# Designing a helical minibinder for archaeal Rpo11

The site on Rpo11, a subunit of archaeal DNA-directed RNA polymerase, posed a problem of mixed chemistry. Aliphatic side chains and alanine-rich stretches of helix lay beside lysines, glutamates and aspartates, so a binder had to cover nonpolar surface while leaving nearby charges paired or in water.

Target sequence: MDIHIIEEKKNKIVFELKGEGHTLSNAVRKELSNDEHVKGAAYTIEHPLIEVPRFIVETDGAEPRKVLAAAAKRVAKDAEKIKSEAKELK

Starting minibinder, 70 residues: SVDDSSEGSLRDIMREAANTISEIRREPSPEERAEKMLNFLKANAGGPGAVLRSVLRDAFTRHLEYIRSQ

This is the structural model for those sequences.
């Protein structure tokens, strides 16, 4: 997986999550949508044969990279907790 | 930390999330374990992690549908 920033403005970031599908992308989008400073977050996969999610995130004045990092950290933290709990399944 | 917004730090955080999610999905998956995982995710639907639990429930549901359609 790699992240590629396509556009970055004061209140907007456009980026791609190369090598990812809908699982990580939906988790990230939903965490961004839960942030009070995010006005909108969406992603699309435009090419049916080349699946690279492209995100557009708009903020209300908060730094787009900071809100994105916060959302990603929450996903990572939740994933580690789920992984730990899943080890107890037999 | 304030360094979390650099492109390199963002990449590392996102890779960590992606790798951990991939490990959860790569659990040995005879049908029985996939069902146990799905039931576990359903039982813990609320609270912290609800977003990711919902996304993973959908993923394991589709996985079971695929296995059963073979």
């Amino acid at each position: 997986m790699d992240i590629h920033i396509i556009e970055e403005k004061k209140n907007k970031i456009v980026f791609e999550l190369k090598g990812e599908g809908h699982t990580l992308s939906n988790a990230v989008r939903k965490e961004l949508s839960n942030d009070e400073h995010v006005k909108g977050a969406a992603y699309t996969i435009e090419h049916p044969l080349i699946e690279v999610p492209r995100f557009i995130v708009e903020t209300d004045g908060a730094e787009p990279r900071k809100v994105l990092a916060a959302a990603a950290k929450r996903v990572a933290k939740d994933a580690e907790k789920i992984k730990s709990e899943a080890k107890e399944l037999k | 930390s304030v360094d979390d917004s650099s492109e390199g730090s963002l990449r590392d955080i996102m890779r960590e999330a992606a790798n951990t999610i991939s490990e959860i999905r790569r659990e040995p998956s005879p049908e029985e374990r996939a069902e146990k995982m799905l039931n576990f995710l359903k039982a813990n639907a609320g609270g912290p992690g609800a977003v990711l639990r919902s996304v993973l429930r959908d993923a394991f549901t589709r996985h079971l549908e695929y296995i059963r359609s073979q």

All structures and effects on binding described here came from computation, not measurement. Each mutant was made from the parent sequence, meaning the best design up to that point, and compared with it. Substitutions always refer to the binder.

## The nonpolar pocket and its flanks

The mutant M14F, F40N, V51I was expected to be a stronger binder than the starting design. On binder helix 1, M14 had occupied a pocket formed by target M1, L17, V28, L68 and A72. F14 lost target L68 but reached I3 and F15, plausibly because a broad ring filled the space more fully.

On helix 2, N40 kept contact with target L89 but not E85, and neighbouring binder L41 now met target I82. On helix 3, I51 extended from target K30 to E31 as well. No substitution could be credited alone, and all three entered the parent sequence.

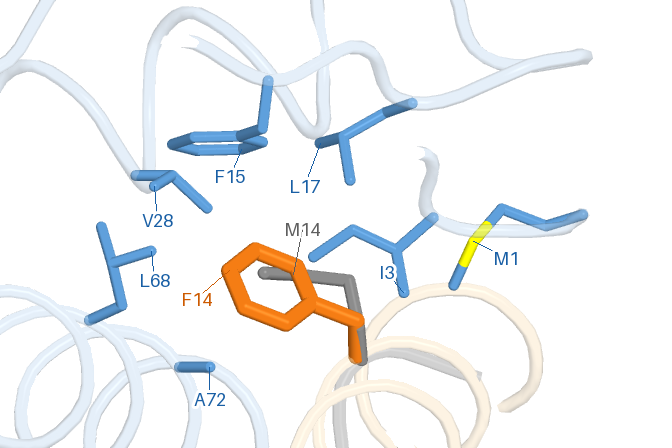
M14F among target M1, I3, F15, L17, V28, L68 and A72, with the old side chain gray, the new one orange and target residues blue. Dashes in these pictures mark polar contacts in a single prediction; the description keeps to bonds found in a majority of the models.

Together, R15M, A18M and R53F were predicted to impair binding severely. Binder R15 had formed a salt bridge with target D2 and a hydrogen bond to the M1 backbone, while binder R53 had paired with target E85. Neither replacement could supply those bonds, and M18 added bulk near target L24. The mutant could not be placed reliably, so these explanations remained inferences.

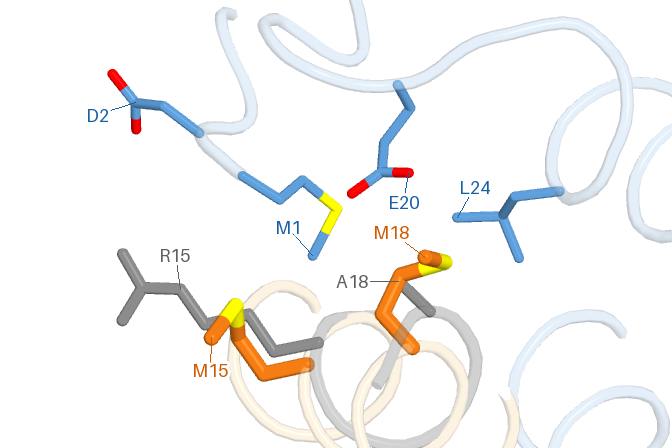
R15M and A18M near target M1, D2, E20 and L24.

For R11P, E16F and L52F, the predicted effect was strongly negative, and no dependable complex emerged. Proline removed a salt bridge to target D2 and, lacking a backbone NH, may have disturbed helix 1. F16 removed a like charge near target E80, but any benefit was hidden. F52 may have been too large where leucine had fitted against target D78, A79 and I82.

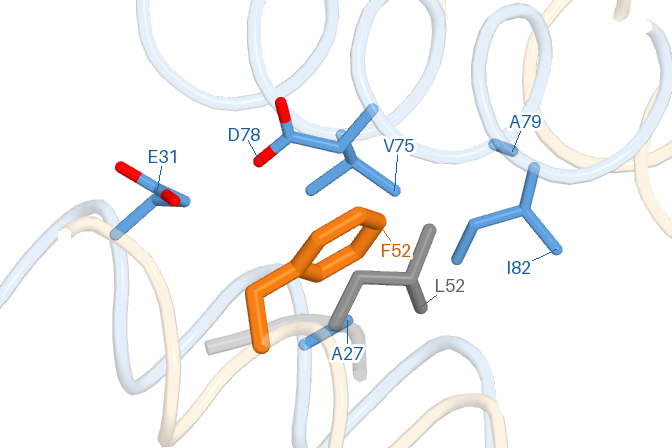
L52F amid target A27, E31, V75, D78, A79 and I82.

The combination D4Y, F14V, A18Y was far inferior by the score. Its binding geometry was uncertain, but valine was probably too short to line the pocket as F14 had. Y4 could not retain the salt bridge to target K73, and Y18 put a large ring where alanine had only grazed target M1, E20 and L24.

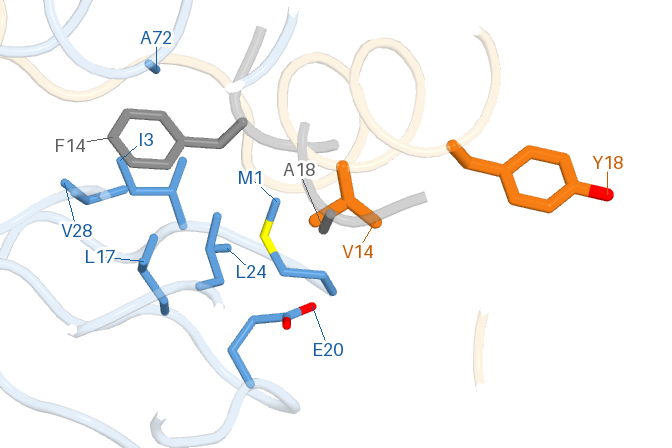
F14V and A18Y overlaid on the parent's pose, near target M1, I3, L17, E20, L24, V28 and A72.

## Along the target's long helix

I13W, F14M and I24F gave what was expected to be a much weaker binder, with no trustworthy orientation. Binder I13 had rested on target A69, A72 and K73, and binder I24 on target A79, I82 and K83. Because M14 had been compatible with the starting complex, crowding by the new aromatic rings seemed a likelier cause than that reversion alone.

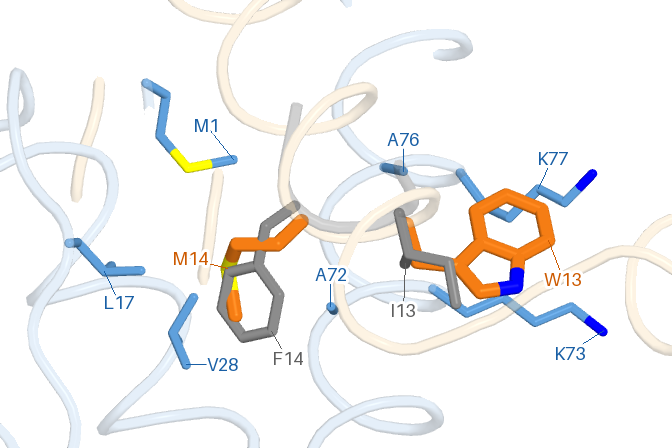
F14M and I13W with target M1, L17, V28, A72, K73 and A76.

The mutant T20I, E27D, N40F left predicted binding essentially unchanged. I20 traded threonine's hydrogen bond to target E80 for contact with target A76, and D27 lost a marginal approach to target A86. The restored F40 covered target E85, A86 and L89, while binder L41 left target I82. These exchanges may have cancelled, and they suggested that N40 was not essential. The parent sequence was retained.

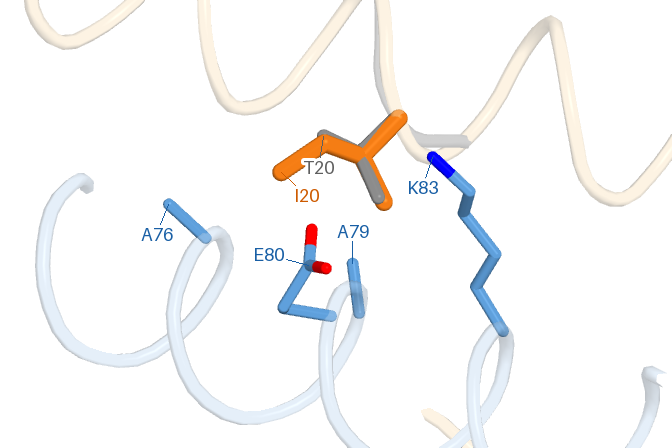
T20I beside target A76, A79, E80 and K83.

A large negative effect was predicted for S6N, F14K and T20I. Binder S6 had scarcely reached target R65, and I20 had just been tolerated in other company. Suspicion therefore fell on K14, since moving a charge from water into a nonpolar pocket is costly, although the model was too uncertain to confirm this.

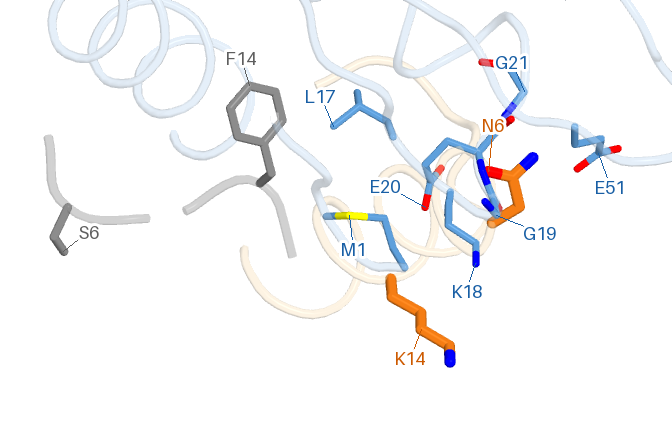
F14K and S6N superimposed on the parent's pose, with target M1, L17, K18, G19, E20, G21 and E51.

## The charged rim and adjoining nonpolar patches

With R15F, E27F and L41W, the design was expected to be a far weaker binder, and its position on the target was unresolved. Phenylalanine could not reproduce the polar bonds from binder R15 to target M1 and D2. Tryptophan may also have overfilled the space beside target I82, whereas binder E27 had offered little contact to lose.

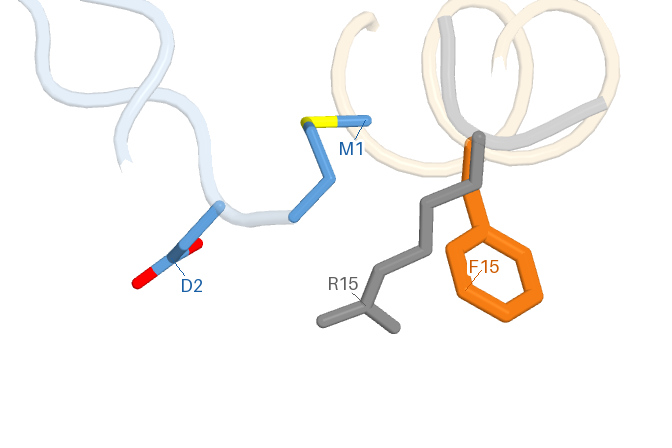
R15F next to target M1 and D2.

L41F, G49S and R53K were predicted to impair binding greatly. Binder L41 and R53 had both touched target I82, and binder G49 lay in a loop near target D78. Lysine kept the positive charge that had paired with target E85, so charge loss was no explanation. Arginine's shape, leucine's fit or glycine's flexibility might have mattered, but there was no reliable structure to distinguish them.

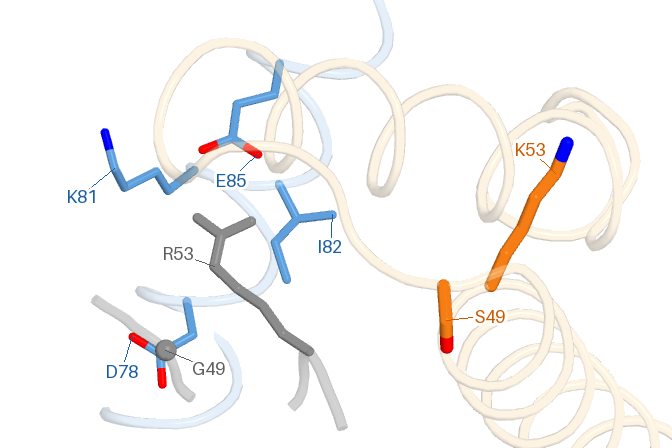
R53K and G49S laid over the parent's pose, near target D78, K81, I82 and E85.

The mutant L10H, N40R, A59E was also far inferior by the score, and its docking was uncertain. Polar histidine may have been a poor substitute for leucine against target R65, L68 and A69. The other substitutions introduced charges near target L89 and T23, neither of which offered a countercharge.

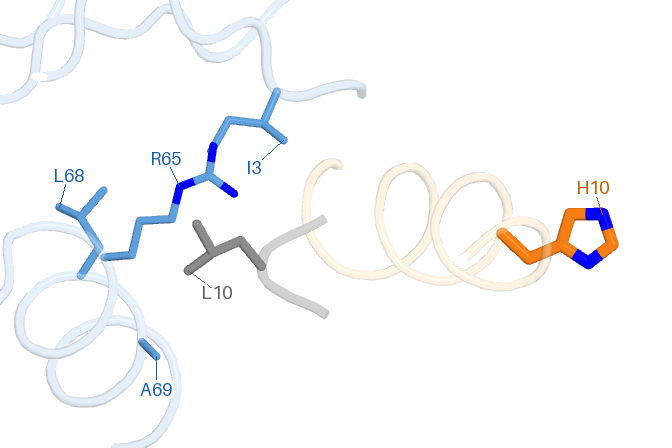
L10H mapped onto the parent's pose, beside target I3, R65, L68 and A69.

## Around the target's C-terminal end

The predicted effect of T20I, M37L and H63R was negative. I20 again gained target A76 and lost the hydrogen bond to E80. L37 touched target A86 and L89 just as methionine had, and position 63 made no lasting contact before or after. Given the earlier tolerance of I20, the contacts did not clearly explain the decline.

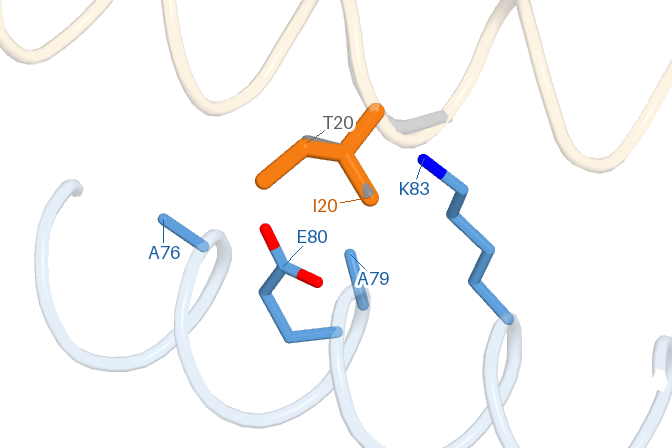
T20I facing target A76, A79, E80 and K83.

A much weaker binder was expected from E7D, I24V and E27Y, for which no convincing arrangement was found. The first two substitutions preserved chemistry but shortened side chains that had reached the target, at I5 and at A79, I82 and K83 respectively. Lost reach was one possible cause, and the new ring near target A86 was another.

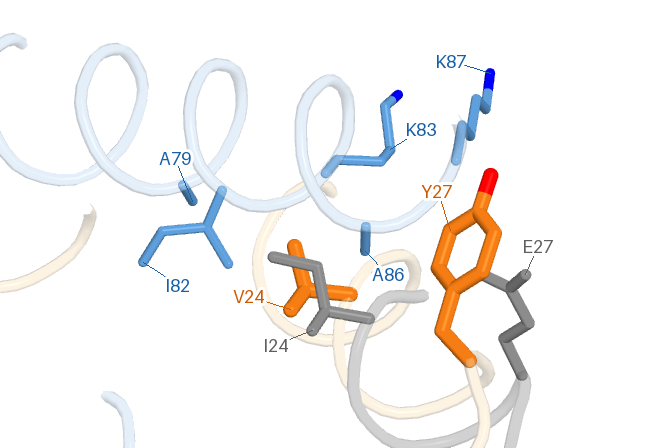
I24V and E27Y near target A79, I82, K83, A86 and K87.

Combining E27Y with R33V and A59S was likewise predicted to impair binding sharply. Y27 did lie against target A86 and K90, but binder K36 lost its hydrogen bond to the target K90 backbone. V33 and S59 gave up faint contacts with target L89 and T23. These modest changes did not readily account for so large a decline.

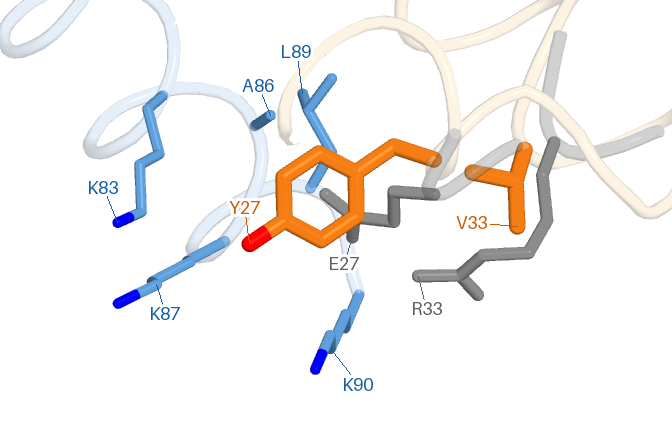
E27Y and R33V with target K83, A86, K87, L89 and K90.

## The binding face of helix 1

F14D, E23A and I24M had a strongly negative predicted effect and left the binding mode undefined. Aspartate offered a short, charged side chain to the nonpolar pocket, probably the main liability. In addition, A23 could not keep the salt bridge to target K83, and flexible M24 replaced a branched side chain seated against target I82.

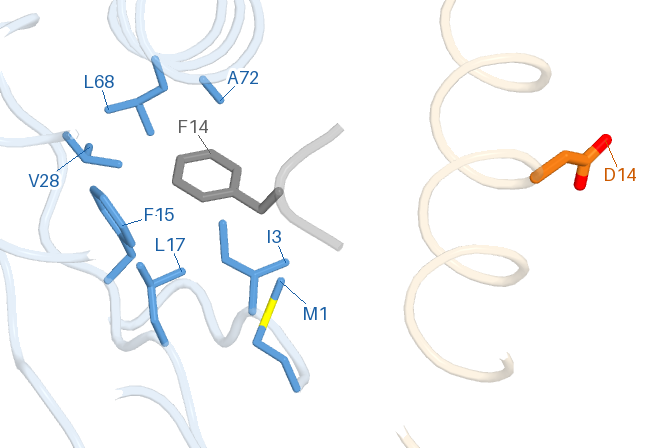
F14D overlaid on the parent's pose, among target M1, I3, F15, L17, V28, L68 and A72.

The mutant R11T, P28M, H63R was predicted to improve binding greatly. Binder P28 had made no stable contact, whereas M28 reached target A86 and L89, extending the nonpolar face of helix 1. Removing proline may also have eased the local backbone. T11 surrendered the salt bridge to target D2 and only brushed M1 and I3, while binder R63 stayed off the interface.

Elsewhere, binder N40 gained a hydrogen bond to target E85, and binder L10 shifted from target R65 to I3. Binder F14 and I21 lost their packing against target F15 and L24, respectively. M28 was an appealing explanation for the gain, but it was never tested alone. All three substitutions were carried into the new parent sequence.

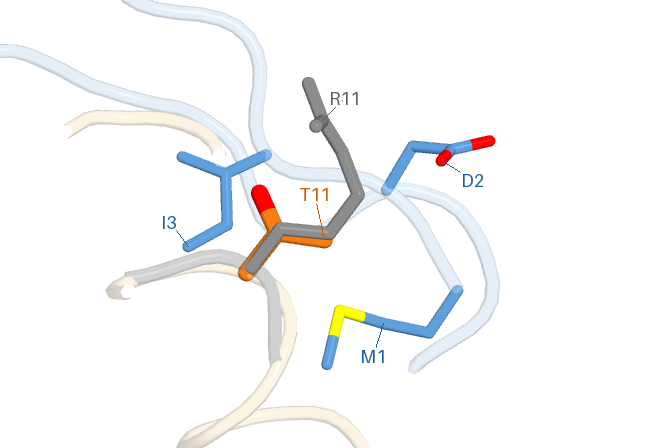
R11T beside target M1, D2 and I3.

Against this parent sequence, F14K, I21L and R53G were far inferior by the score, with no credible placement. Lysine again brought charge to the pocket position. Glycine removed the contacts with target I82 and E85 and may have loosened helix 3. I21L was chemically milder and altered a residue that now only skimmed the target.

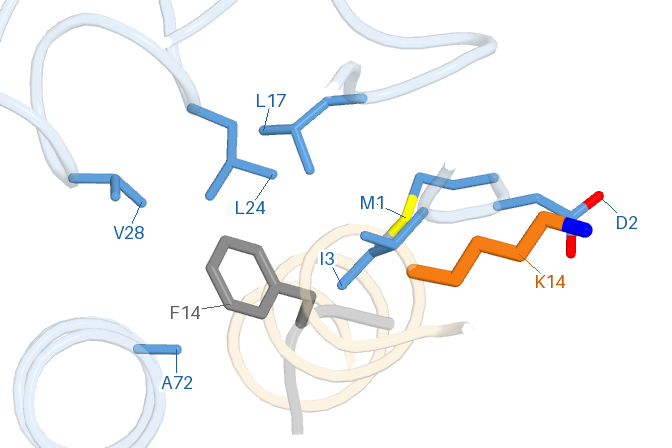
F14K superimposed on the parent's pose, with target M1, D2, I3, L17, L24, V28 and A72.

The design carrying I13W, R53H and V55Q was expected to be a much weaker binder. W13 exchanged target A69 for A76, H53 kept target I82 but lost the E85 salt bridge, and polar Q55 no longer covered target A27. Binder T20 also parted from target E80. These losses apparently outweighed scattered gains, such as the return of binder F14 to target F15.

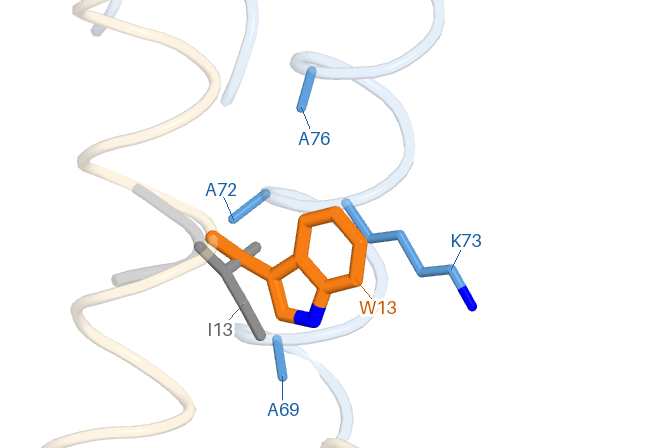
I13W against target A69, A72, K73 and A76.

For T11I, E16I and G49E, the predicted effect was large and negative. I11 gained packing against target I3, while I16 removed the like charge near target E80 but largely withdrew from A76. E49 made no steady contact, perhaps because target D78 repelled it or the loop changed shape. Binder M28, K36 and V55 lost interactions with target A86, K90 and A27, respectively, suggesting a wider shift in fit.

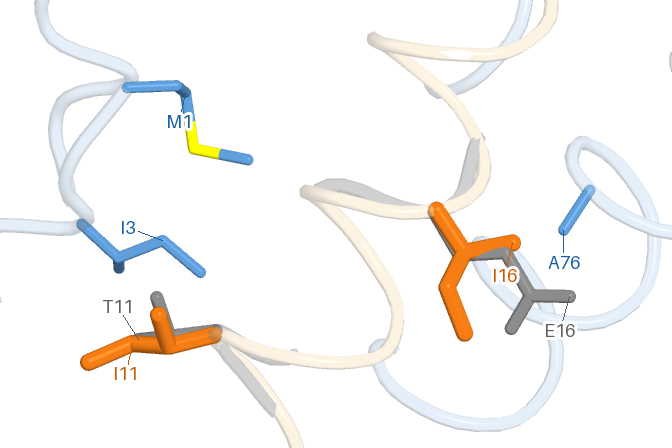
T11I and E16I with target M1, I3 and A76.

E7L, L10Y and E23T came out about level with the parent sequence by the score. Y10 retained target I3, L68 and A69 and added I5 and R65, but binder L7 made no lasting contact and binder T23 lost the salt bridge to target K83. Binder S5 left target R65 and K66. At target K90, the hydrogen bond from binder K36 gave way to a salt bridge from E27 and packing by M28 and R33. Gains and losses seemed to balance, and the substitutions were not kept.

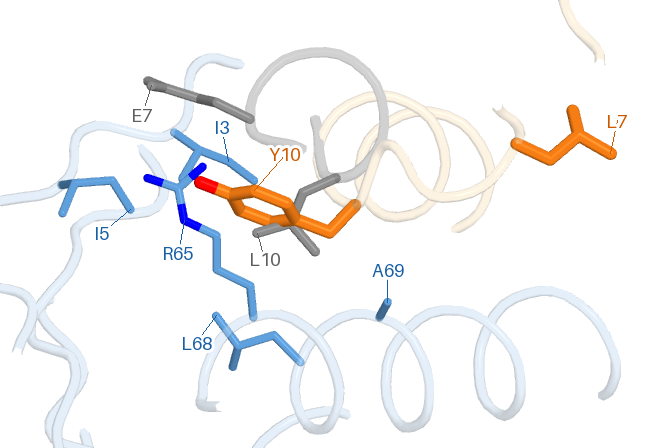
L10Y and E7L near target I3, I5, R65, L68 and A69.

## The interface as a whole

The best design carried R11T, M14F, P28M, F40N, V51I and H63R. It was expected to be a far stronger binder than the starting design, and its interface was modelled with confidence.

Final sequence: SVDDSSEGSLTDIFREAANTISEIRREMSPEERAEKMLNNLKANAGGPGAILRSVLRDAFTRRLEYIRSQ

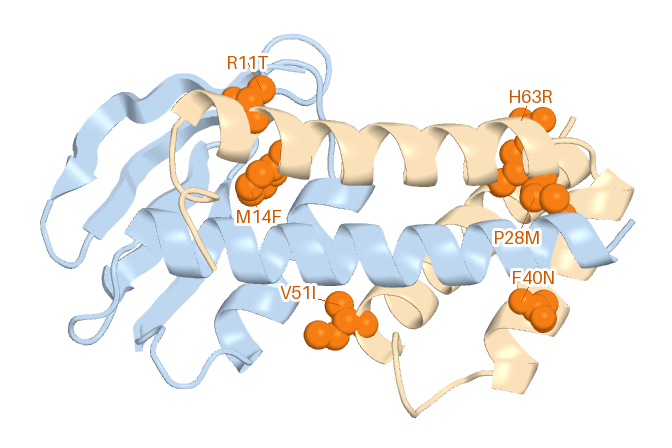
The final complex, with the target pale blue, the binder pale orange and side chains that differ from the start shown as orange spheres.

The predictions favored a long nonpolar stripe on binder helix 1. It comprised a large hydrophobic residue at 14, preferably phenylalanine, for the pocket around target L17 and V28, with L10, I13, A17 and I24 along the target's long helix and M28 reaching target A86 and L89. Binder M37, L41, I51, L52, V55 and L56 broadened this surface with medium-sized nonpolar side chains. Because substitutions always came in groups, each positional preference was an inference.

At the rim, the favored designs kept arginines at binder positions 15 and 53, opposite target D2 and E85, and glycine in the loop at 49. The salt bridges from binder positions 11 and 23 and the hydrogen bonds from 20 and 36 could be given up alongside other changes, and position 40 accepted asparagine or phenylalanine.

The predictions argued against charged or small residues at binder position 14, proline at 11, replacement of R15, I24 or R53, and extra bulk at 13, 18, 27, 41 or 52. Added hydrophobic surface was not enough by itself: the modelled site favored side chains sized to its nonpolar patches, with complementary charges at the edges.